# Fitting a helical minibinder to an ester cyclase

The binding site on this ester cyclase, from the Terrabacteria group, mixes methionines and other greasy side chains with charged residues and exposed loop backbone. A binder had to cover the nonpolar surface without stranding polar groups that would otherwise be bound to water.

Target sequence: MSTEENKDLVQRYIATWNSGDLEGMAEFWSPDMVHHTRMGSHGFESVLTIVSDFMRAFPDLRFTIEDILADGDRVATRMTATGTHTGSYMGKEATGNKVSCSVFGVARVQDGKLVEHWGVTDELHLMEQVGLVPEEYLAAMA

Starting binder, 73 residues: PMTEEELLEELFDILFNGDVDNPAAAFEEAFEVLEKYLEENADLSPEEKKKVIREAIPLMLAAFDYFFAKKYQ

This is the structural model for those sequences.
């Protein structure tokens, strides 16, 4: 697939995520897909569980693509994730707080599927926004 | 009174050696201990208090990653 086709695929994937269609999102994934985070790697079933838990915690979760770049079989995104904390997240019961954090990722595309992804989310700010880390302690980082 | 080294050891114990089934409770306990330490050491300068907080934050982020890995392994 061309780089333009790969970029379009990722844009459609994010749009499907924004519609709340978990089954539709999973159709973009290769069965052998691997998602890499700071703490390890997750296959198809683990990612499905992670996404399901995020959507339950933040039912109005939305990604806004701020930048999208493609070269070869790679697509890089800089996104803003927004939502409202209305379900349990990492043991923290709903606060009603609005959340907004940066999300960066690189997706590898093969045969019209997402086969690999490297992702980084600004978890420290997310933790503060849901009340796992007090705001005054983030201020000490300045 | 508790030393800074003893504080960081207690924070580590709360976050990594306690019950990992409730991450929010572990964070709440850790921050209560940190707040108490800062209150009991009121003679610390603002810069010294910031240093203590800055040393504790990496533990909190590492604990988040630990809890995440345990949950989705």
């Amino acid at each position: 697939m061309s780089t333009e086709e790969n970029k379009d695929l990722v844009q459609r994937y994010i749009a499907t995520w924004n519609s709340g269609d978990l089954e539709g999102m999973a159709e973009f994934w290769s069965p052998d897909m691997v998602h890499h985070t700071r703490m390890g790697s997750h296959g198809f079933e683990s990612v499905l569980t992670i996404v399901s838990d995020f959507m339950r915690a933040f039912p109005d979760l939305r990604f806004t693509i701020e930048d999208i770049l493609a070269d070869g079989d790679r697509v890089a995104t800089r996104m803003t994730a927004t939502g409202t904390h209305t379900g349990s997240y990492m043991g923290k019961e709903a606060t009603g707080n609005k959340v907004s954090c940066s999300v960066f990722g690189v997706a590898r595309v093969q045969d019209g599927k997402l086969v690999e992804h490297w992702g980084v989310t600004d978890e420290l700010h997310l933790m503060e926004q849901v009340g796992l880390v007090p705001e005054e302690y983030l201020a000490a980082m300045a | 009174p508790m030393t800074e080294e003893e504080l960081l050891e207690e924070l580590f114990d709360i976050l990594f050696n306690g019950d990992v089934d409730n991450p929010a409770a572990a964070f709440e306990e850790a921050f209560e201990v940190l707040e108490k330490y800062l209150e009991e050491n009121a003679d610390l300068s603002p810069e010294e208090k910031k240093k203590v907080i800055r040393e504790a934050i990496p533990l909190m982020l590492a604990a988040f990653d630990y809890f995440f890995a345990k949950k989705y392994q």

Every structure and effect described here came from a computer model's assessment of the interface, not from experiment. The binder met the target through its helices 2 and 3. Changes always refer to binder residues, and each trial was built on and compared with the running best, initially the starting design.

## The end of helix 3 and its aromatic neighbors

Trial 1 made F31M, L61D and Y72R, and predicted binding moved sharply downward. The binder's F31 had rested against the target's V133, P134 and Y137, while its Y72 had covered T49 and I50 and hydrogen-bonded to D53. The model could not place the variant reliably. Losing both rings and adding a charge at position 61 were all plausible costs.

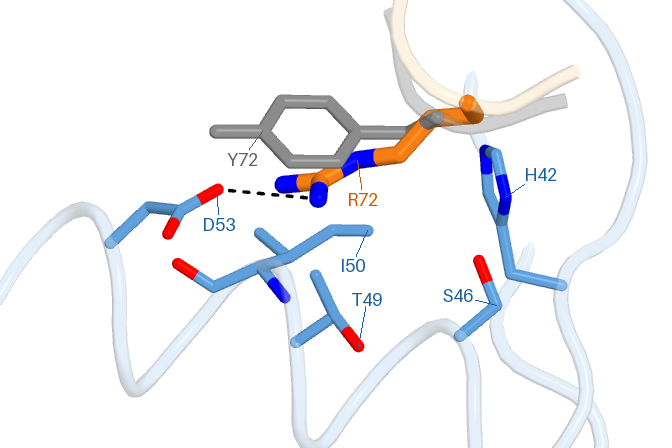
Y72R beside the target's T49, I50 and D53, with the old side chain gray, the new one orange and target residues blue. Each close-up shows one of several predicted models, with close polar atoms joined by dashes; some don't hold up in repeat predictions, and the text doesn't count them.

With F31L, I57W and F67V in trial 2, predicted affinity fell. Tryptophan 57 added the target's L124 and V133 to its existing partners, Y137 and M141, but leucine 31 no longer reached V133. Position 67 only grazed the target's M90 either way. A larger side chain with more neighbors did not guarantee a better design.

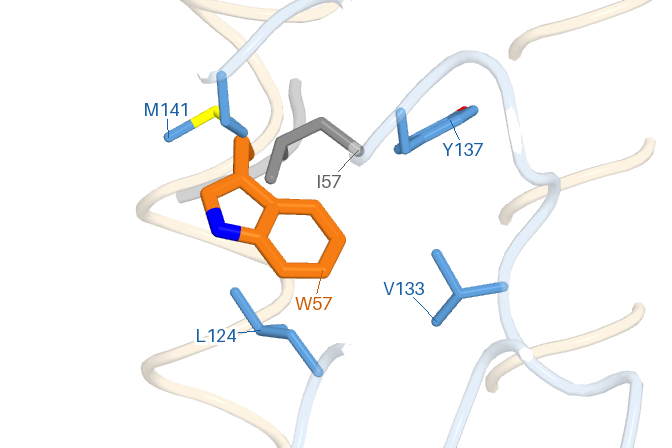
I57W among the target's L124, V133, Y137 and M141.

In simulations, the F27Q, F64M and Y72L variant of trial 3 was predicted to bind far less favorably than the running best. The binder's F27 had lain against the target's M127 and L132, and its F64 against Y89, M90, E123 and M127. No dependable arrangement emerged, perhaps because these rings and the tyrosine had supplied much of the nonpolar contact.

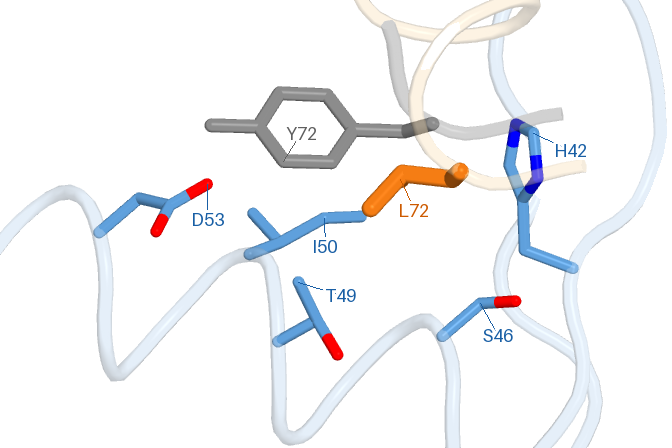
Y72L near the target's T49, I50 and D53.

Trial 4 introduced L34F, F68W and A69N, and modelled binding moved upward. Where phenylalanine 68 had touched the target's I50, tryptophan also spanned M39, F54 and M90. Asparagine 69 hydrogen-bonded to the backbone of the target's M39, and position 34 stayed on Y137. The broader ring and new bond probably helped, though neither was tested alone. All three changes were carried forward.

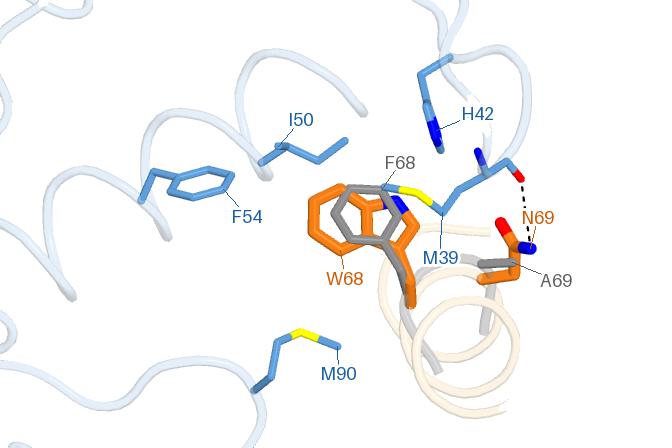
F68W and A69N with the target's M39, I50, F54 and M90.

With D65N, Y72F and Q73I in trial 5, computed affinity dropped steeply. Position 65 gave up the charge that had paired with the target's R38, and position 72 lost the hydroxyl suited to bonding with D53. The binder's Q73 had only brushed the target's H42. The variant's placement was too uncertain to show which loss mattered.

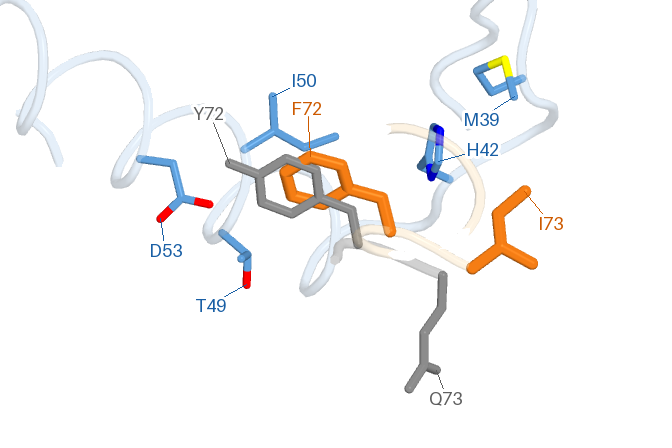
Y72F and Q73I near the target's H42, T49, I50 and D53.

Trial 6 combined F27M, N69Q and Y72V, and the modelled complex was far less favorable. These changes removed the ring lying on the target's M127, L132 and V133, lengthened the amide that had reached its M39 backbone, and again replaced the tyrosine. The model found no trustworthy fit, so the blame could not be divided.

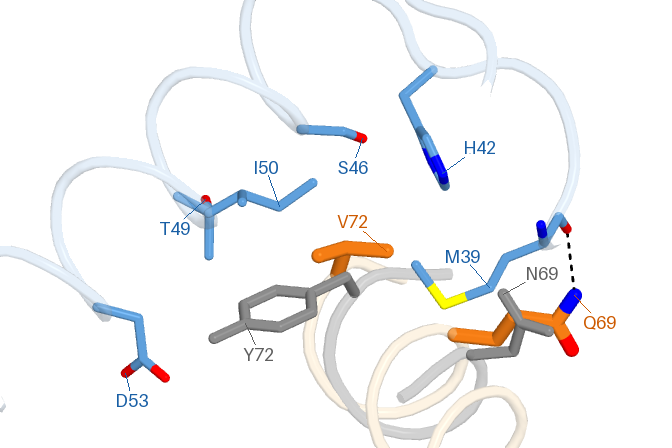
Y72V and N69Q near the target's M39, T49, I50 and D53.

## The target's G91 loop and the charged pairs

After N22D, I53L and K71Q in trial 7, predicted binding moved downward. Leucine 53 kept its hold on the target's Y137 and A140. However, aspartate 22 drew back from the target's G91, glutamine 71 lost the salt bridge to D53, and the binder's F27 slipped off L132. Several small losses may have added up.

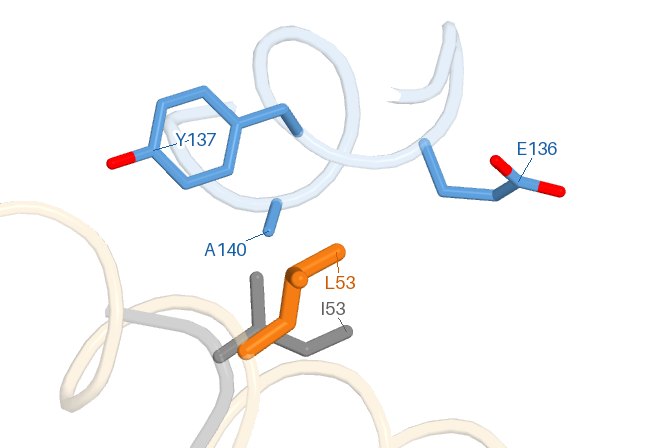
I53L beside the target's E136, Y137 and A140.

With N22T, F27L and F64K in trial 8, modelled affinity fell. Threonine 22 still met the target's G91, but leucine 27 kept L132 while losing M127 and V133. Lysine 64 formed a salt bridge with the target's E123, yet also brought positive charge close to R38. With opposite charges so near each other, attracting one could mean repelling the other.

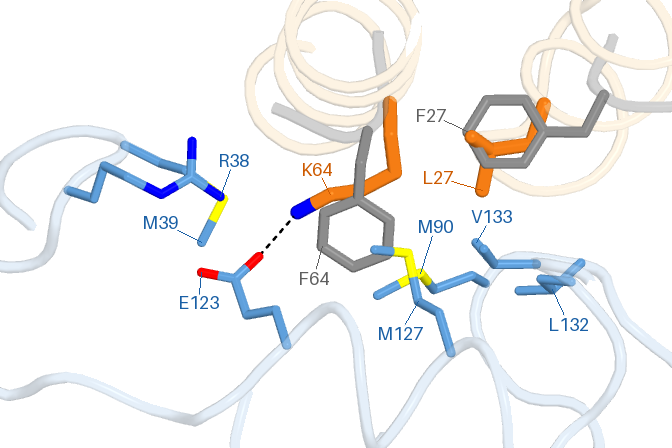
F64K and F27L with the target's R38, E123, M127 and L132.

In simulations, trial 9's N22K, A24L and F31H variant was computed to bind much less favorably. The binder's A24 had sat against the target's G91 and K92, where extra bulk might fit poorly, and histidine made the ring facing P134 and Y137 more polar. Both explanations remained guesses, because the model did not settle on a position for the binder.

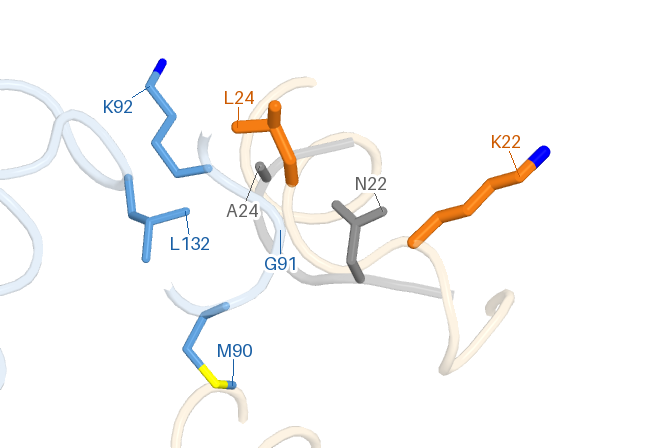
A24L and N22K at the target's M90, G91 and K92.

Trial 10 made D65N, N69Y and K71R, and computed binding moved far downward. Asparagine 65 replaced the salt bridge to the target's R38 with hydrogen bonds to R38 and E123. Tyrosine 69 leaned on the target's M39 and E123 but lost the backbone bond, while arginine 71 preserved the pairing with D53. The binder's W68 also left the target's F54, suggesting that the new contacts came at the expense of the local fit.

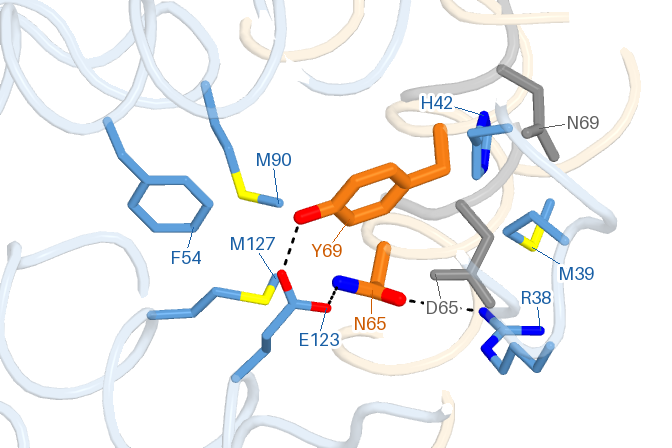
D65N and N69Y near the target's R38, M39 and E123.

## The middle of helix 3 and the face of helix 2

With F34M, I57L and K71Q in trial 11, predicted affinity stayed about where it was, and the changes were not kept. Methionine 34 remained on the target's Y137, and leucine 57 held Y137 and M141 while releasing L124. Glutamine 71 hydrogen-bonded to the target's D53 this time, suggesting that a neutral partner could stand in for the salt bridge.

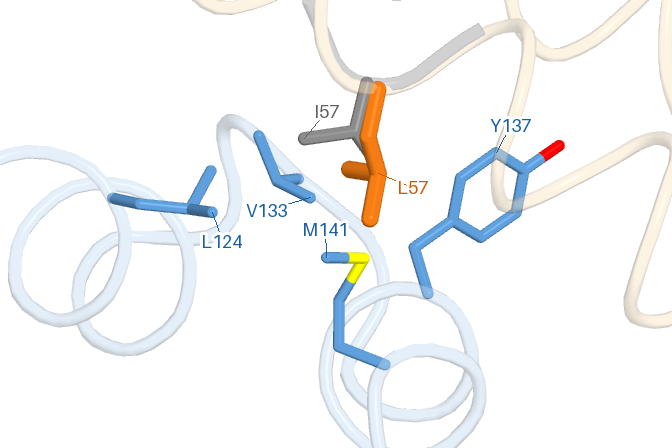
I57L among the target's L124, Y137 and M141.

The F12Y, P23L and L61M variant of trial 12 was predicted to bind more favorably than the running best. Methionine 61 kept the target's L124 and also reached M127, plausibly because its flexible chain could follow the nonpolar surface. Position 23 stayed on the target's M90, position 12 made no lasting contact, and the binder's F64 gained M39. The three changes entered the running best together.

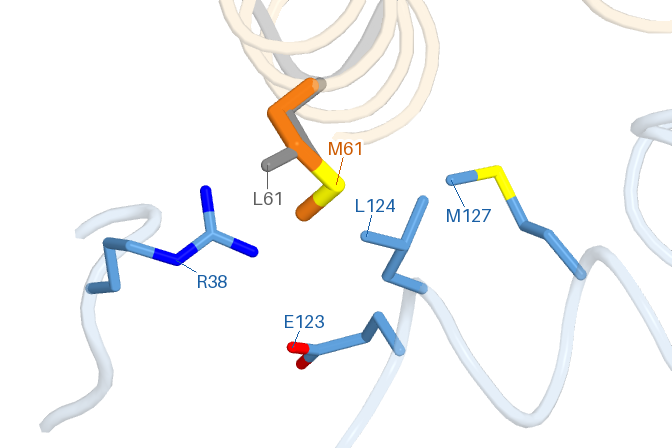
L61M beside the target's E123, L124 and M127.

After F27L, D65A and W68F in trial 13, modelled binding moved neither up nor down to any clear degree, so the running best stood. Leucine 27 lost the target's M127 and V133, and alanine 65 lost the R38 salt bridge. Phenylalanine 68 kept the target's M39, I50 and M90 and added H42, while the binder's M61 gained a backbone hydrogen bond to R38. These gains may have offset the losses, and none of the three replaced side chains was indispensable in this combination.

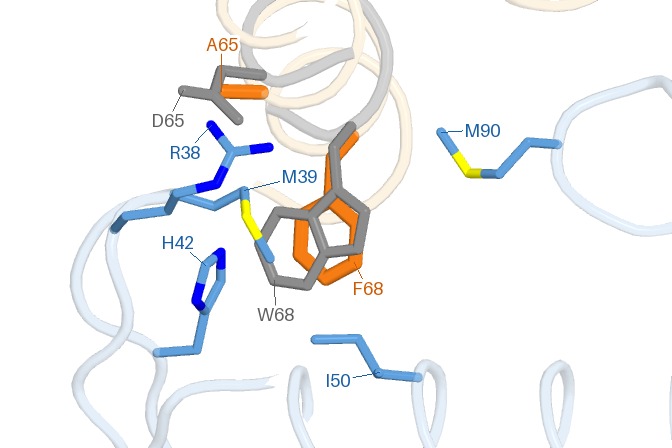
W68F and D65A with the target's R38, M39, H42, I50 and M90.

With L23G, F27W and D65N in trial 14, computed affinity fell sharply. Glycine 23 scarcely reached the target's M90, and tryptophan 27 bonded to the L132 backbone but left M127 and V133. Asparagine 65 again bonded to the target's R38 and E123, while the binder's F64 lost M39 and E123. Since the alanine variant had managed without the salt bridge, the wider loss of nonpolar contact was a likelier cause.

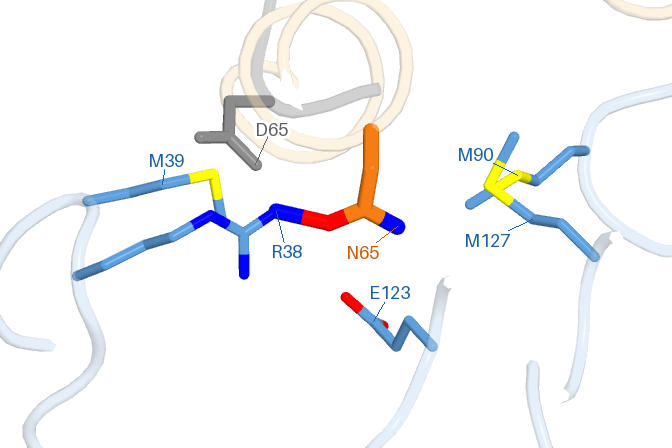
D65N near the target's R38, M39 and E123.

Trial 15 introduced P1S, N22T and F34L, and the variant was computed to bind more favorably. Position 1 had no lasting contact, position 22 still touched the target's G91, and position 34 still touched Y137, so the contacts did not explain the gain. All three were kept, returning position 34 to its original leucine.

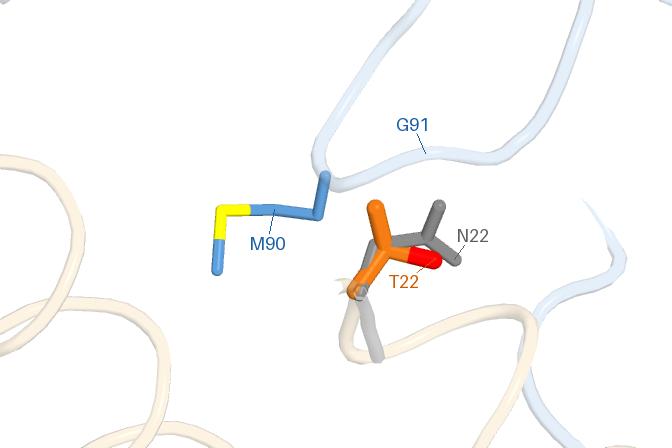
N22T beside the target's M90 and G91.

## The flanks of the nonpolar face

After L23G, F31M and D65E in trial 16, predicted binding moved downward. Glycine 23 again left the target's M90 largely uncovered, methionine 31 lost V133, and the longer acid at position 65 failed to pair with R38. A salt bridge from the binder's E28 to the target's K92 and other new contacts apparently did not compensate.

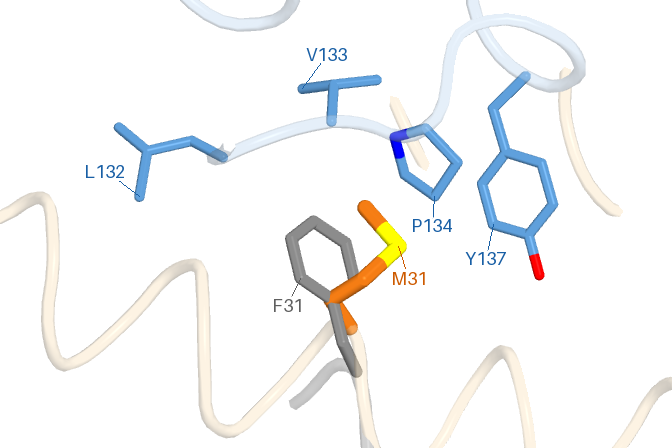
F31M near the target's V133, P134 and Y137.

With N69D, K71R and Y72K in trial 17, modelled affinity dropped steeply. Arginine 71 still paired with the target's D53, but aspartate 69 lost the M39 backbone bond, for which a carboxylate has no hydrogen to donate. Lysine 72 abandoned the target's T49, I50 and D53 and only skimmed S46. A flexible charge seemed a poor substitute for a ring bearing a hydroxyl.

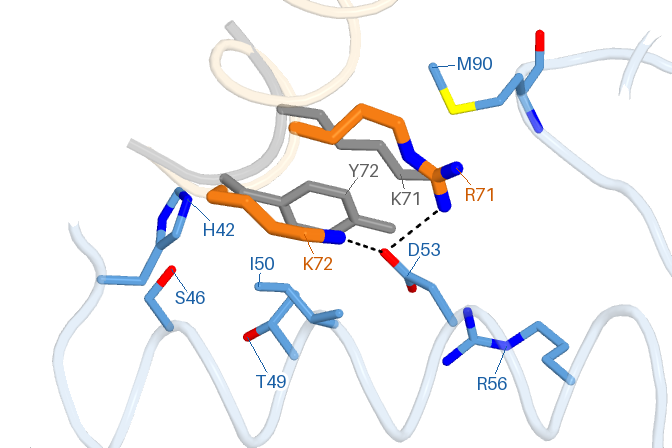
Y72K and K71R near the target's S46, T49, I50 and D53.

In simulations, trial 18's A24M, I57L and F67L variant was predicted to bind far less favorably. Methionine 24 kept the backbone bond to the target's M90 and added L132, leucine 57 added Y137, and leucine 67 lost a marginal touch on M90. Meanwhile, the binder's M60 left the target's Y137 and its F64 left M90. Bulk at position 24 may have shifted the binder, although the contacts hardly accounted for so large a drop.

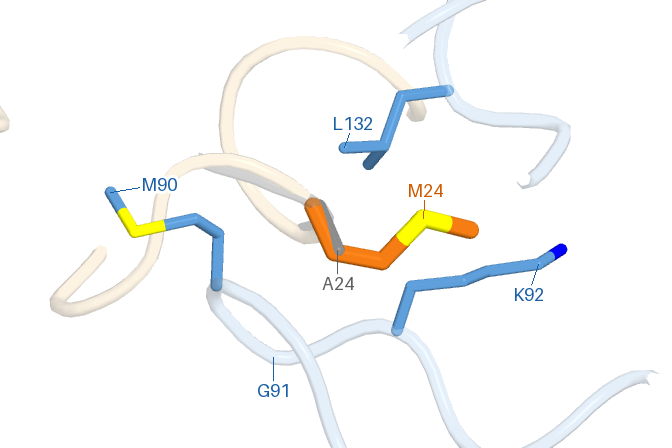
A24M against the target's M90, G91, K92 and L132.

Trial 19 made R54M, I57L and F64N, and computed binding moved downward. Methionine 54 traded a hydrogen bond to the target's A140 backbone for contact with M141, and leucine 57 again added Y137. Asparagine 64 bonded to the target's E123 but let go of M39 and M90, while the binder's D65 came close to the like-charged E123. The small amide probably could not replace the ring's coverage.

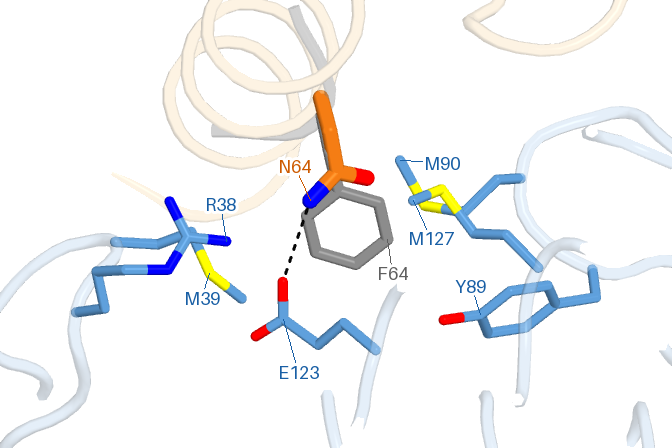
F64N among the target's M39, M90, E123 and M127.

## The interface as a whole

The best design came from trial 15 and carried P1S, F12Y, N22T, P23L, L61M, F68W and A69N. It was predicted to bind far better than the start, with a confidently modelled interface.

Final binder: SMTEEELLEELYDILFNGDVDTLAAAFEEAFEVLEKYLEENADLSPEEKKKVIREAIPLMMAAFDYFWNKKYQ

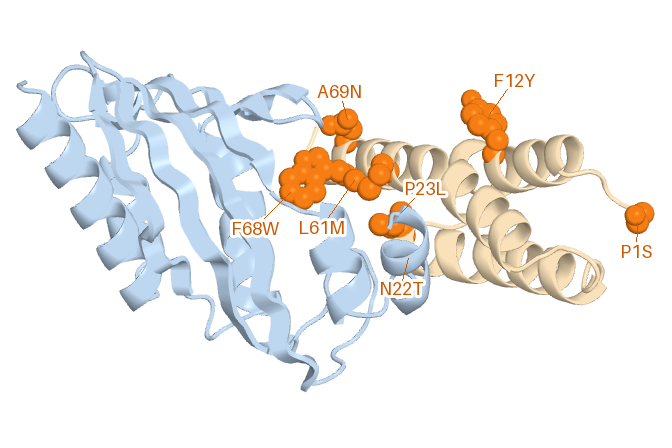
The final complex, with the target pale blue, the binder pale orange and side chains that differ from the start as orange spheres.

Because changes came in groups, the preference at any single position remained an inference. The predictions favored a continuous nonpolar face. On helix 3, that meant phenylalanine 64 among the target's M39, M90 and M127, methionine 61 against L124 and M127, and an aromatic at 68 over I50, with tryptophan in the best design. On helix 2, it meant phenylalanine 31 against the target's V133, P134 and Y137, and nonpolar residues at 23, 27 and 34. A small alanine at 24 suited the close approach to the target's M90 backbone.

Among polar contacts, the predictions favored tyrosine 72, which covered the target's T49 and I50 while bonding to D53, and asparagine 69 at the M39 backbone. Every variant that replaced either fared far worse. The salt bridges from the binder's D65 and K71 were more negotiable. The predictions weighed against bulk at 24, glycine at 23, asparagine at 65, and charged or polar side chains at 61 and 64, even when a substitution brought a new hydrogen bond or salt bridge.